# Fitting a nanobody to a transglycosylase SLT domain-containing protein

The site on this transglycosylase SLT domain-containing protein poses a problem of mixed chemistry. Its helices and loops set hydrophobic side chains among charged and polar ones, so a binder must cover the former while leaving partners for the latter. The binder here is a 115-residue nanobody.

Target sequence: MITWKAFILALIMQESGGNDRAIGDNGASHGPLQIQEACLIDANQWRKANGLSQFKFPDDCYDRNKSEAILIAYLHRYATEERLGRVPTIEDYARIWNGGPNGYKKQATVKYWSKLEKRLRVK

Starting nanobody: QVQLVESGGGLVQAGGSLRLSCAASGFEDDPGAMYWYRQAPGKEREWVAAIYSYSGTTEYADSVKGRFTISRDNAKNTVYLQMNSLKPEDTAVYYCYVLDFGPYWGQGTQVTVSA

Folding the sequences together gives this model.
């Protein structure tokens, strides 16, 4: 059984190795979840539509707690039954995080999910 | 079957307090985040407060900061909204909402704050 806490920790380990100050992809990706500006803009759109505060790129991306909120807002926008035509799974969440709104059907995200799934099975 | 059931609403005078509860059932594990929203007559539903499962972090709409407190009892899978210093503009139906393969909404509980 995969918990939300385990899922987030696995994502953090896969994206940054647990380094909250990580910068990757030639400076485009920031923090424990390796958030890019376009991702934060999308998350902020959902947050604005729901009356939630706006996060600032890149400084807020280094905060683990704010990174969780950014991830959740992003999933609200894109990992929906309406978009997928079925109830999303944890695999869909991971692949959308990695590959964007259509990541759940991109071949490029299959390996990302396979690696994450192995992390989720480790004791 | 996931279900969210709100309770604790009622009629209260301005300056008073109420504690709302949202009992969640049918989840296989903890949900990722739990939220309170409210909807006043003739207005769109608006977010009030959030609590996140990984961090335990809370967030509040500006209009309720310092007056409302969201909390969670993981053993009971229940979220609370402690509402203090209530104002007539807090009058609304309050809804519990969860992201975890959702959306899942509760039925709502009416809060009425009289002058």
């Amino acid at each position: 059984m995969i918990t939300w806490k385990a899922f987030i920790l696995a994502l953090i380990m896969q994206e940054s190795g647990g380094n909250d100050r990580a910068i990757g992809d030639n400076g485009a990706s920031h923090g424990p979840l390796q958030i890019q500006e376009a991702c934060l803009i999308d998350a902020n759109q959902w947050r604005k539509a729901n009356g939630l505060s706006q996060f600032k790129f890149p400084d807020d991306c280094y905060d683990r707690n704010k990174s969780e909120a950014i991830l959740i807002a992003y999933l609200h926008r894109y990992a929906t039954e309406e978009r997928l035509g079925r109830v999303p799974t944890i695999e869909d969440y991971a692949r959308i995080w990695n590959g964007g709104p259509n990541g759940y059907k991109k071949q490029a995200t299959v390996k990302y999910w396979s690696k994450l799934e192995k992390r989720l099975r480790v004791k | 079957q996931v279900q969210l059931v709100e309770s604790g609403g009622g009629l209260v005078q301005a300056g008073g307090s109420l504690r709302l509860s949202c009992a969640a059932s049918g989840f296989e594990d903890d949900p990722g985040a739990m939220y309170w929203y409210r909807q006043a007559p003739g207005k769109e539903r608006e977010w009030v407060a959030a609590i996140y499962s990984y961090s335990g972090t809370t967030e509040y709409a500006d209009s309720v900061k310092g007056r409302f407190t969201i909390s969670r009892d993981n053993a009971k899978n229940t979220v609370y909204l402690q509402m203090n210093s209530l104002k007539p503009e807090d009058t609304a139906v309050y809804y519990c909402y969860v992201l975890d393969f959702g959306p899942y909404w509760g039925q709502g509980t009416q809060v009425t704050v009289s002058a």

Numbering runs sequentially along each chain rather than by an antibody scheme. All structures and effects on binding come from computational prediction of the interface, and none is measured. Each step mutates the parent sequence, meaning the best design so far, and is compared with it.

## Step 1: D29L and A33W

Together, D29L and A33W render the binder far less potent in the prediction. In CDR1, residue 29 trades contact with target T3 for I2, while W33 keeps alanine's contact with target I72 and adds W4. Tryptophan may be too bulky here, but neither mutation is tested alone. Both are dropped.

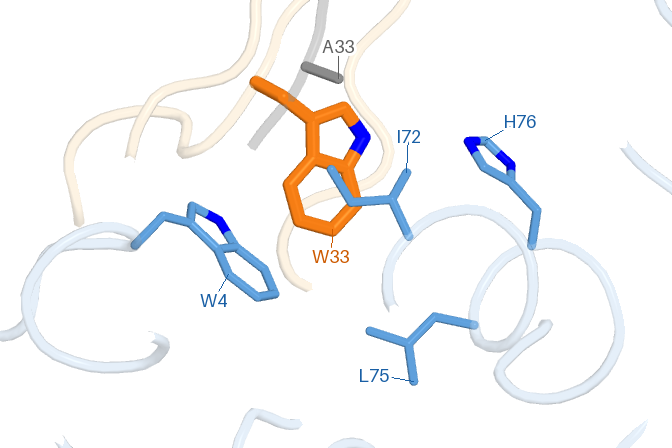
A33W beside target W4, I72, L75 and H76, with the old side chain gray, the new one orange and target residues blue. These views use one predicted model apiece and draw its polar contacts as dashes; the discussion ignores those that don't recur across predictions.

## Step 2: A33G

For A33G, the predicted consequence is a loss of affinity. Alanine's methyl group rests against target I72, whereas glycine makes no lasting contact. Binder L99 also leaves target H76, though binder F101 gains target I2. The methyl probably fills a useful space, and alanine stays.

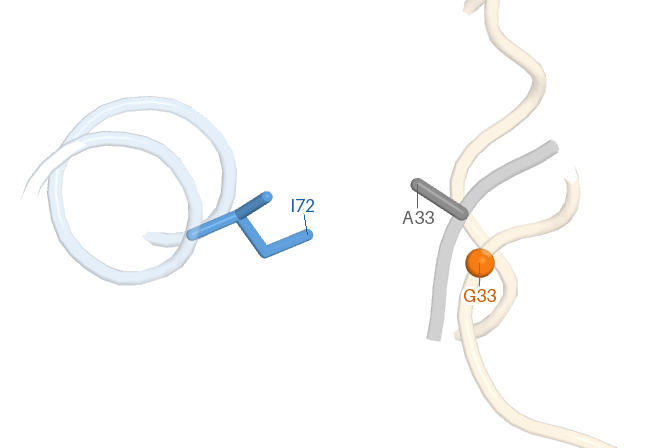
A33G beside target I72.

## Step 3: D29S

Predicted binding under D29S is improved. Aspartate lies against target T3, while serine only grazes I2 and I90. The neighbouring binder D30 now meets target T3 and W4 and hydrogen-bonds to the W4 backbone. Removing a charge may let the loop settle more comfortably, and D29S enters the parent sequence.

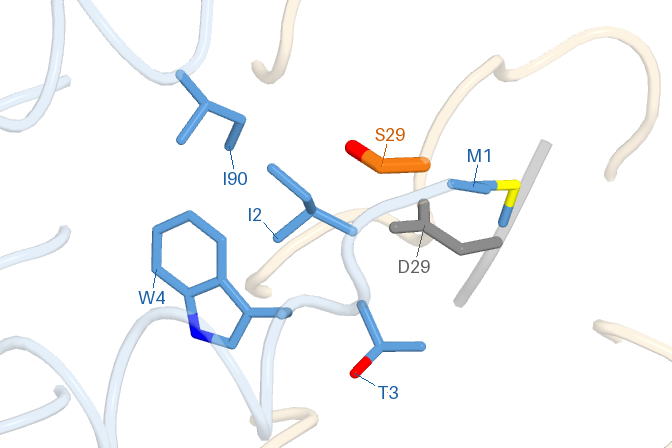
D29S with target M1, I2, T3, W4 and I90.

## Step 4: Y52A

Y52A is predicted to be strongly affinity-reducing. This CDR2 tyrosine covers target E68, A69 and I72 and hydrogen-bonds to R47. With alanine, the complex cannot be modelled reliably, which suggests that the large side chain helps seat the binder. The mutation is discarded.

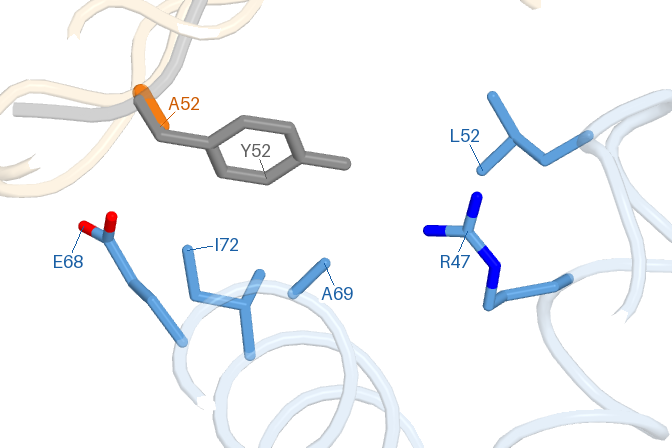
Y52A with target R47, L52, E68, A69 and I72.

## Step 5: Y52F and S53G

Y52F with S53G makes the modelled binder less potent. Phenylalanine keeps the ring contacts with target E68, A69 and I72 but has no hydroxyl for R47. Binder residue 53 goes from resting on target W4 to merely brushing it. Either change could explain the decline, and neither is kept.

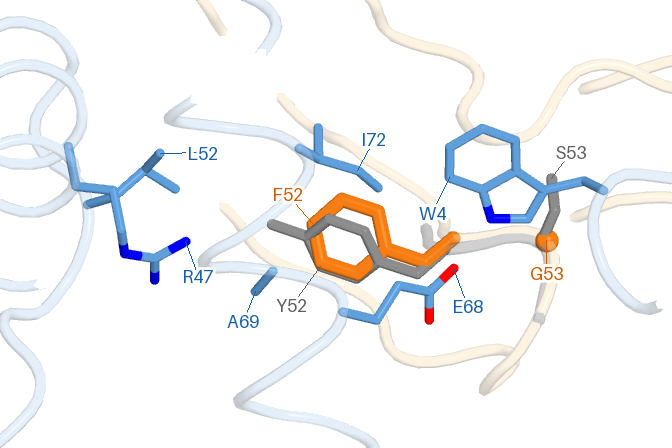
Y52F and S53G with target W4, R47, L52, E68, A69 and I72.

## Step 6: E59I

The computed consequence of E59I is a large loss of affinity. Binder E59, in CDR2, forms a salt bridge with target R47 and lies against L52. Isoleucine hardly reaches R47, and binder A33 and Y35 lose target I72 and W46, respectively. The arginine appears to need a charged partner, so glutamate remains.

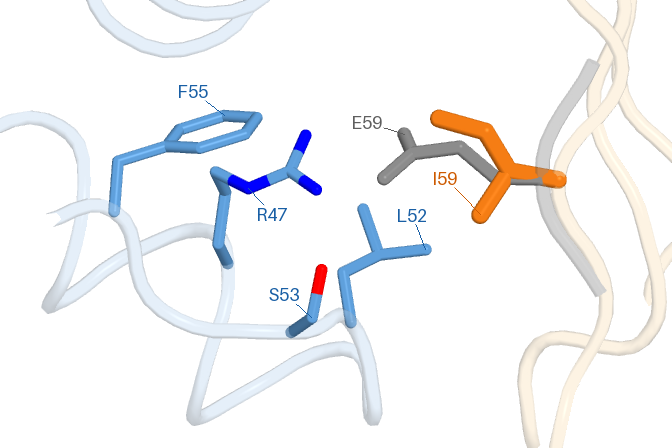
E59I with target R47, L52, S53 and F55.

## Step 7: Y52V

Under Y52V, predicted binding is severely impaired. As with alanine, no dependable arrangement of the complex emerges. Valine is hydrophobic but probably too short to span target E68, A69 and I72 as a ring does. The parent sequence keeps Y52.

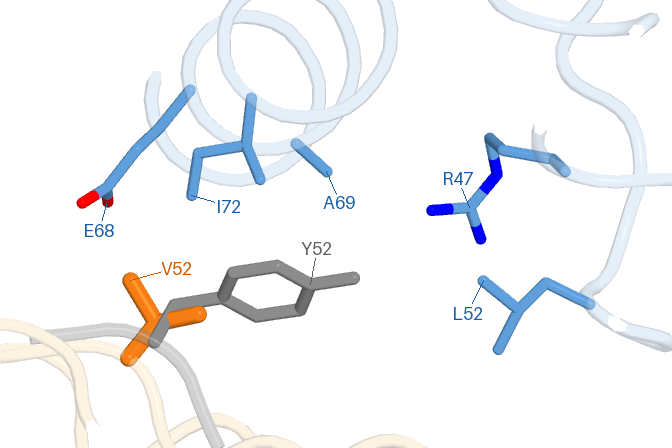
Y52V with target R47, L52, E68, A69 and I72.

## Step 8: Y54R

Y54R comes out as strongly affinity-reducing in the model. This CDR2 tyrosine lies against target K5, I8, L9, R64 and E68, hydrogen-bonding to R64 and, through a backbone interaction, to E68. Arginine gains a salt bridge with E68 and a hydrogen bond to target N65 but gives up L9 and R64. The new polar links apparently cannot replace the ring's fit, and the mutation is dropped.

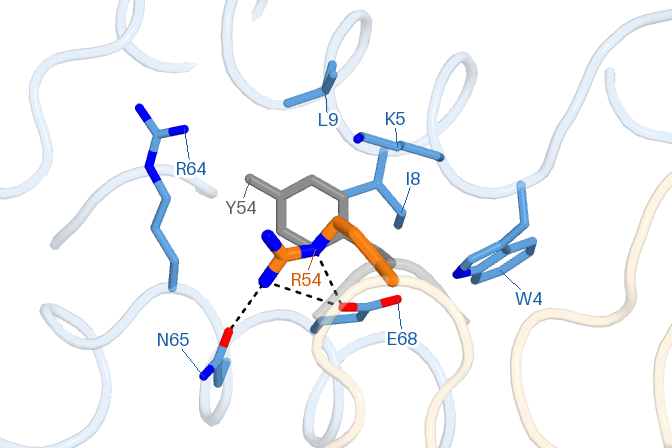
Y54R with target W4, K5, I8, L9, R64, N65 and E68.

## Step 9: Y54S

Y54S is expected to leave the binder less potent. Serine retains target K5 and I8 but loses L9, R64 and E68, and binder Y52 and S55 each lose an interaction with E68. The tyrosine seems to support its neighbours' contacts too, and it stays.

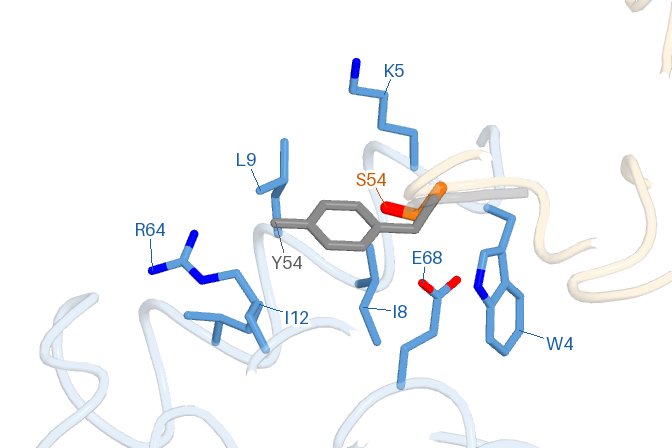
Y54S with target W4, K5, I8, L9, I12, R64 and E68.

## Step 10: Y54D

Y54D brings a large loss in predicted affinity, and the binder's placement becomes uncertain. Aspartate removes the ring and would put a negative charge near target I8, L9 and E68, plausibly a poor setting despite the nearby K5 and R64. It is not retained.

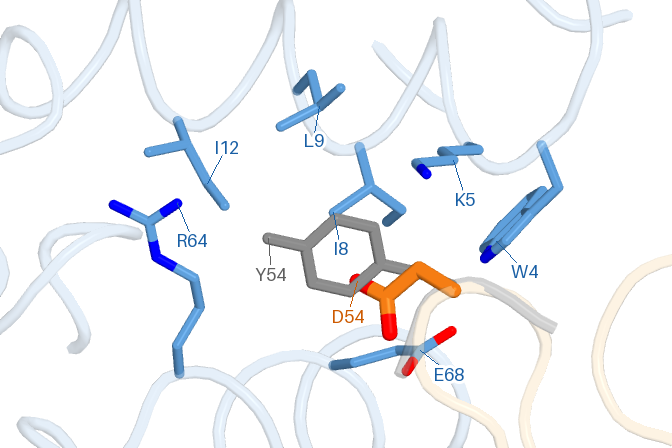
Y54D laid onto the earlier design's pose, with target K5, I8, L9, R64 and E68.

## Step 11: D100R

Predicted binding under D100R is essentially preserved. The CDR3 aspartate only skims target W4 and Y93, while arginine hydrogen-bonds to the target I2 backbone and lies against I90. Elsewhere, losses include binder Y35's contact with target W46 and binder Y52's bond to target R47. The changes may cancel, and the parent sequence stands.

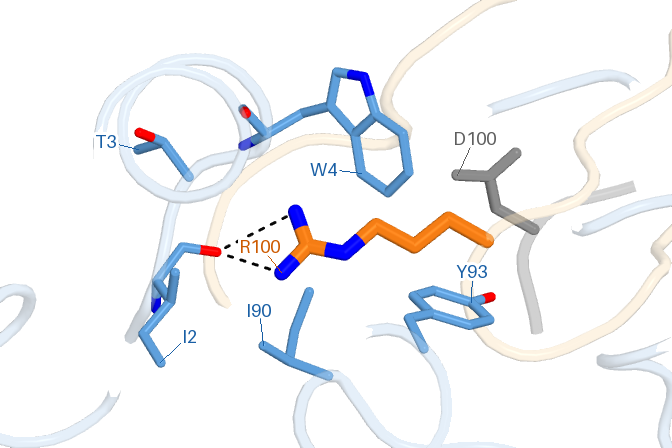
D100R with target I2, T3, W4, I90 and Y93.

## Step 12: G32A and T57S

G32A with T57S is predicted to be affinity-enhancing. In CDR1, alanine settles against target W4 and I72, which glycine scarcely reaches. In CDR2, serine stays beside target N65 without threonine's hydrogen bond. Binder Y54 gains target I12, while binder D30 loses its step 3 contacts. The added methyl at 32 is a plausible cause, but the effects cannot be separated. Both mutations join the parent sequence.

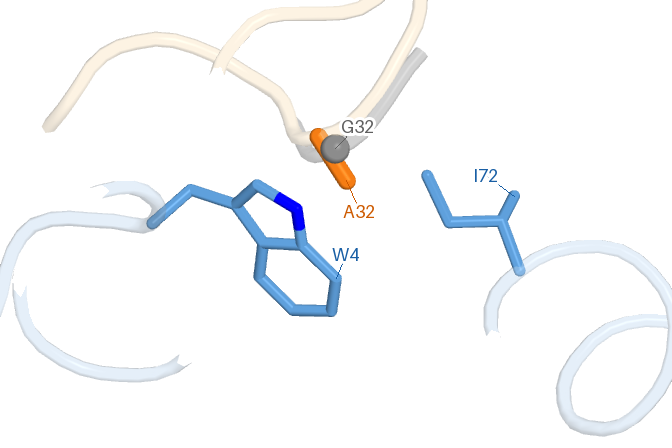
G32A with target W4 and I72.

## Step 13: Y54T

Y54T renders the binder far less potent in the model. Threonine hydrogen-bonds to target E68 but abandons K5, I8, I12 and R64, again pointing to a need for the ring. The contacts do not explain why serine's penalty is milder. Tyrosine stays.

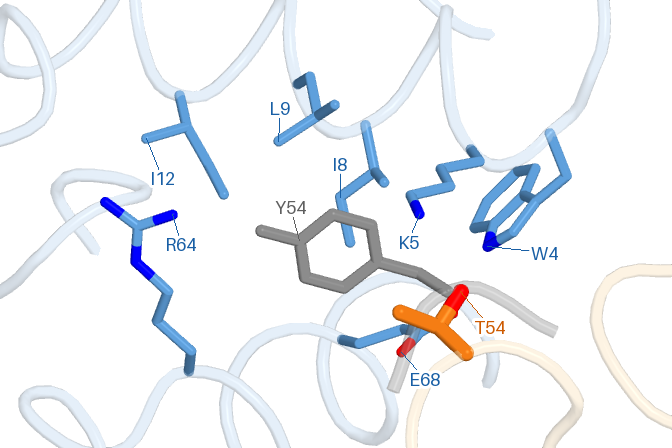
Y54T with target W4, K5, I8, L9, I12, R64 and E68.

## Step 14: L99F

The predicted consequence of L99F is a gain in affinity. In CDR3, leucine touches target L75 and H76, and phenylalanine keeps both while reaching I72. Binder A33 loses I72 and binder Y35 loses a hydrogen bond to H76, but the broad ring probably covers this helix face better. L99F is carried forward.

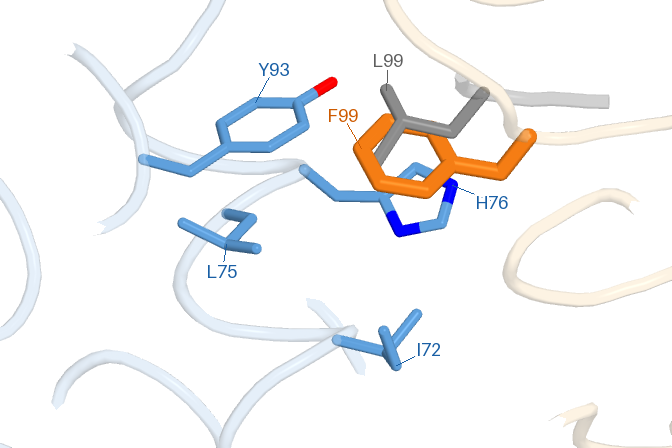
L99F with target I72, L75, H76 and Y93.

## Step 15: F99M

Under F99M, computed binding is impaired. Like leucine, methionine contacts target L75 and H76 but misses I72, although binder A32 picks that residue up. Both aliphatic side chains trail phenylalanine, suggesting that shape matters as well as hydrophobicity. F99 remains.

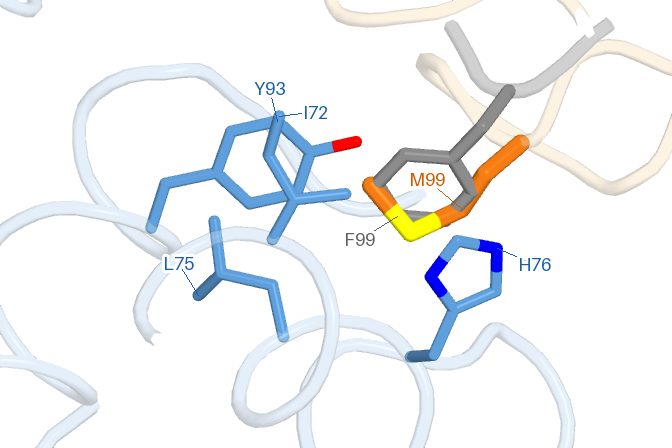
F99M with target I72, L75, H76 and Y93.

## Step 16: E28K and P31G

E28K with P31G is about affinity-neutral in the prediction. Glutamate rests on target M1, whereas lysine only grazes M1 and V87. Residue 31 is marginal to target W4 either way. Binder D30 regains target T3 and W4, while binder Y54 loses target L9. This edge of CDR1 seems tolerant, and the parent sequence is unchanged.

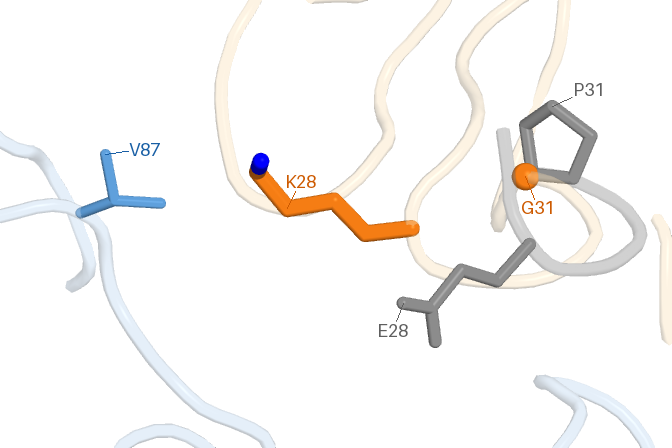
E28K and P31G near target V87, with the old binder laid onto the new pose.

## Step 17: S29F and Y54R

S29F with Y54R leaves the binder far less potent in the prediction, without a trustworthy model of the complex. The pair replaces a serine that skims target M1, I2 and T3 and the tyrosine that spans target K5 to I12 and reaches R64 and E68. Y54R alone is already costly in step 8, so the effect of S29F is unknown. Both are dropped.

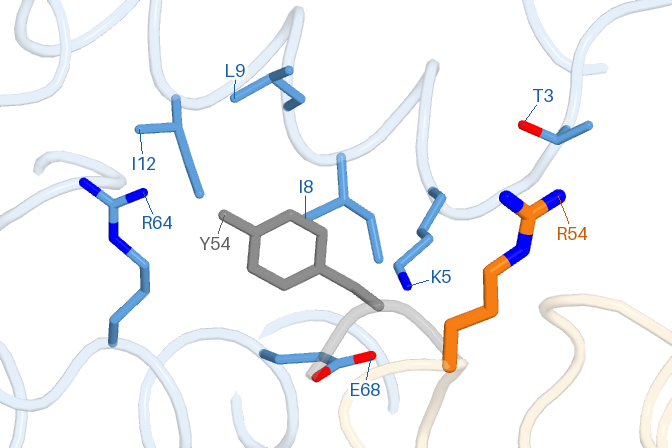
Y54R laid onto the earlier design's pose, with target K5, I8, L9, I12, R64 and E68.

## What the target asks of a binder

The best design dates from step 14 and carries D29S, G32A, T57S and L99F. Its interface is modelled with confidence, and it is predicted to bind far better than the starting nanobody.

Final sequence: QVQLVESGGGLVQAGGSLRLSCAASGFESDPAAMYWYRQAPGKEREWVAAIYSYSGSTEYADSVKGRFTISRDNAKNTVYLQMNSLKPEDTAVYYCYVFDFGPYWGQGTQVTVSA

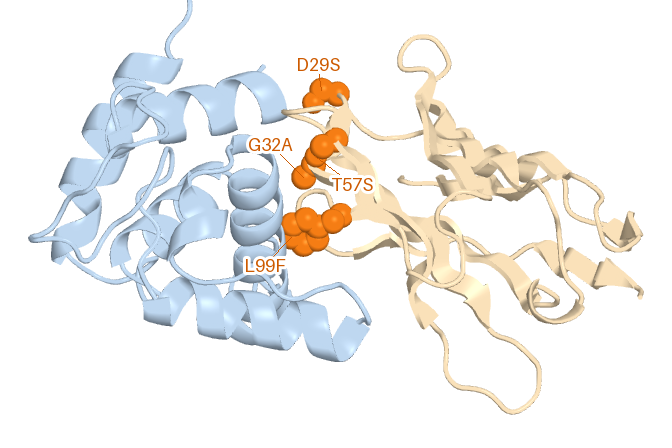
The whole final complex, with the target pale blue, the binder pale orange and side chains that differ from the start as orange spheres.

The predictions favor aromatic rings over the target's helices. Binder Y54 covers target K5, I8, L9 and I12 and bonds to R64 and E68. Binder Y52 lies across target E68, A69 and I72, and binder F99 across target I72, L75 and H76. Among the polar contacts, they favor an acidic side chain at binder 59 opposite target R47.

In CDR1 they favor small residues: serine at 29, alanine at 33 and alanine at 32, the last tested only alongside T57S. Binder positions 28, 31 and 100 appear more permissive. Binder Y35, Y37, W47, S55, Y97 and F101 also contact the target, but their preferences are untested.

The changes to avoid, on these predictions, are small aliphatic residues at binder 52, small polar or charged ones at 54, isoleucine at 59, glycine at 33 and methionine at 99. A new salt bridge or hydrogen bond is not expected to repay the loss of a well-fitted ring.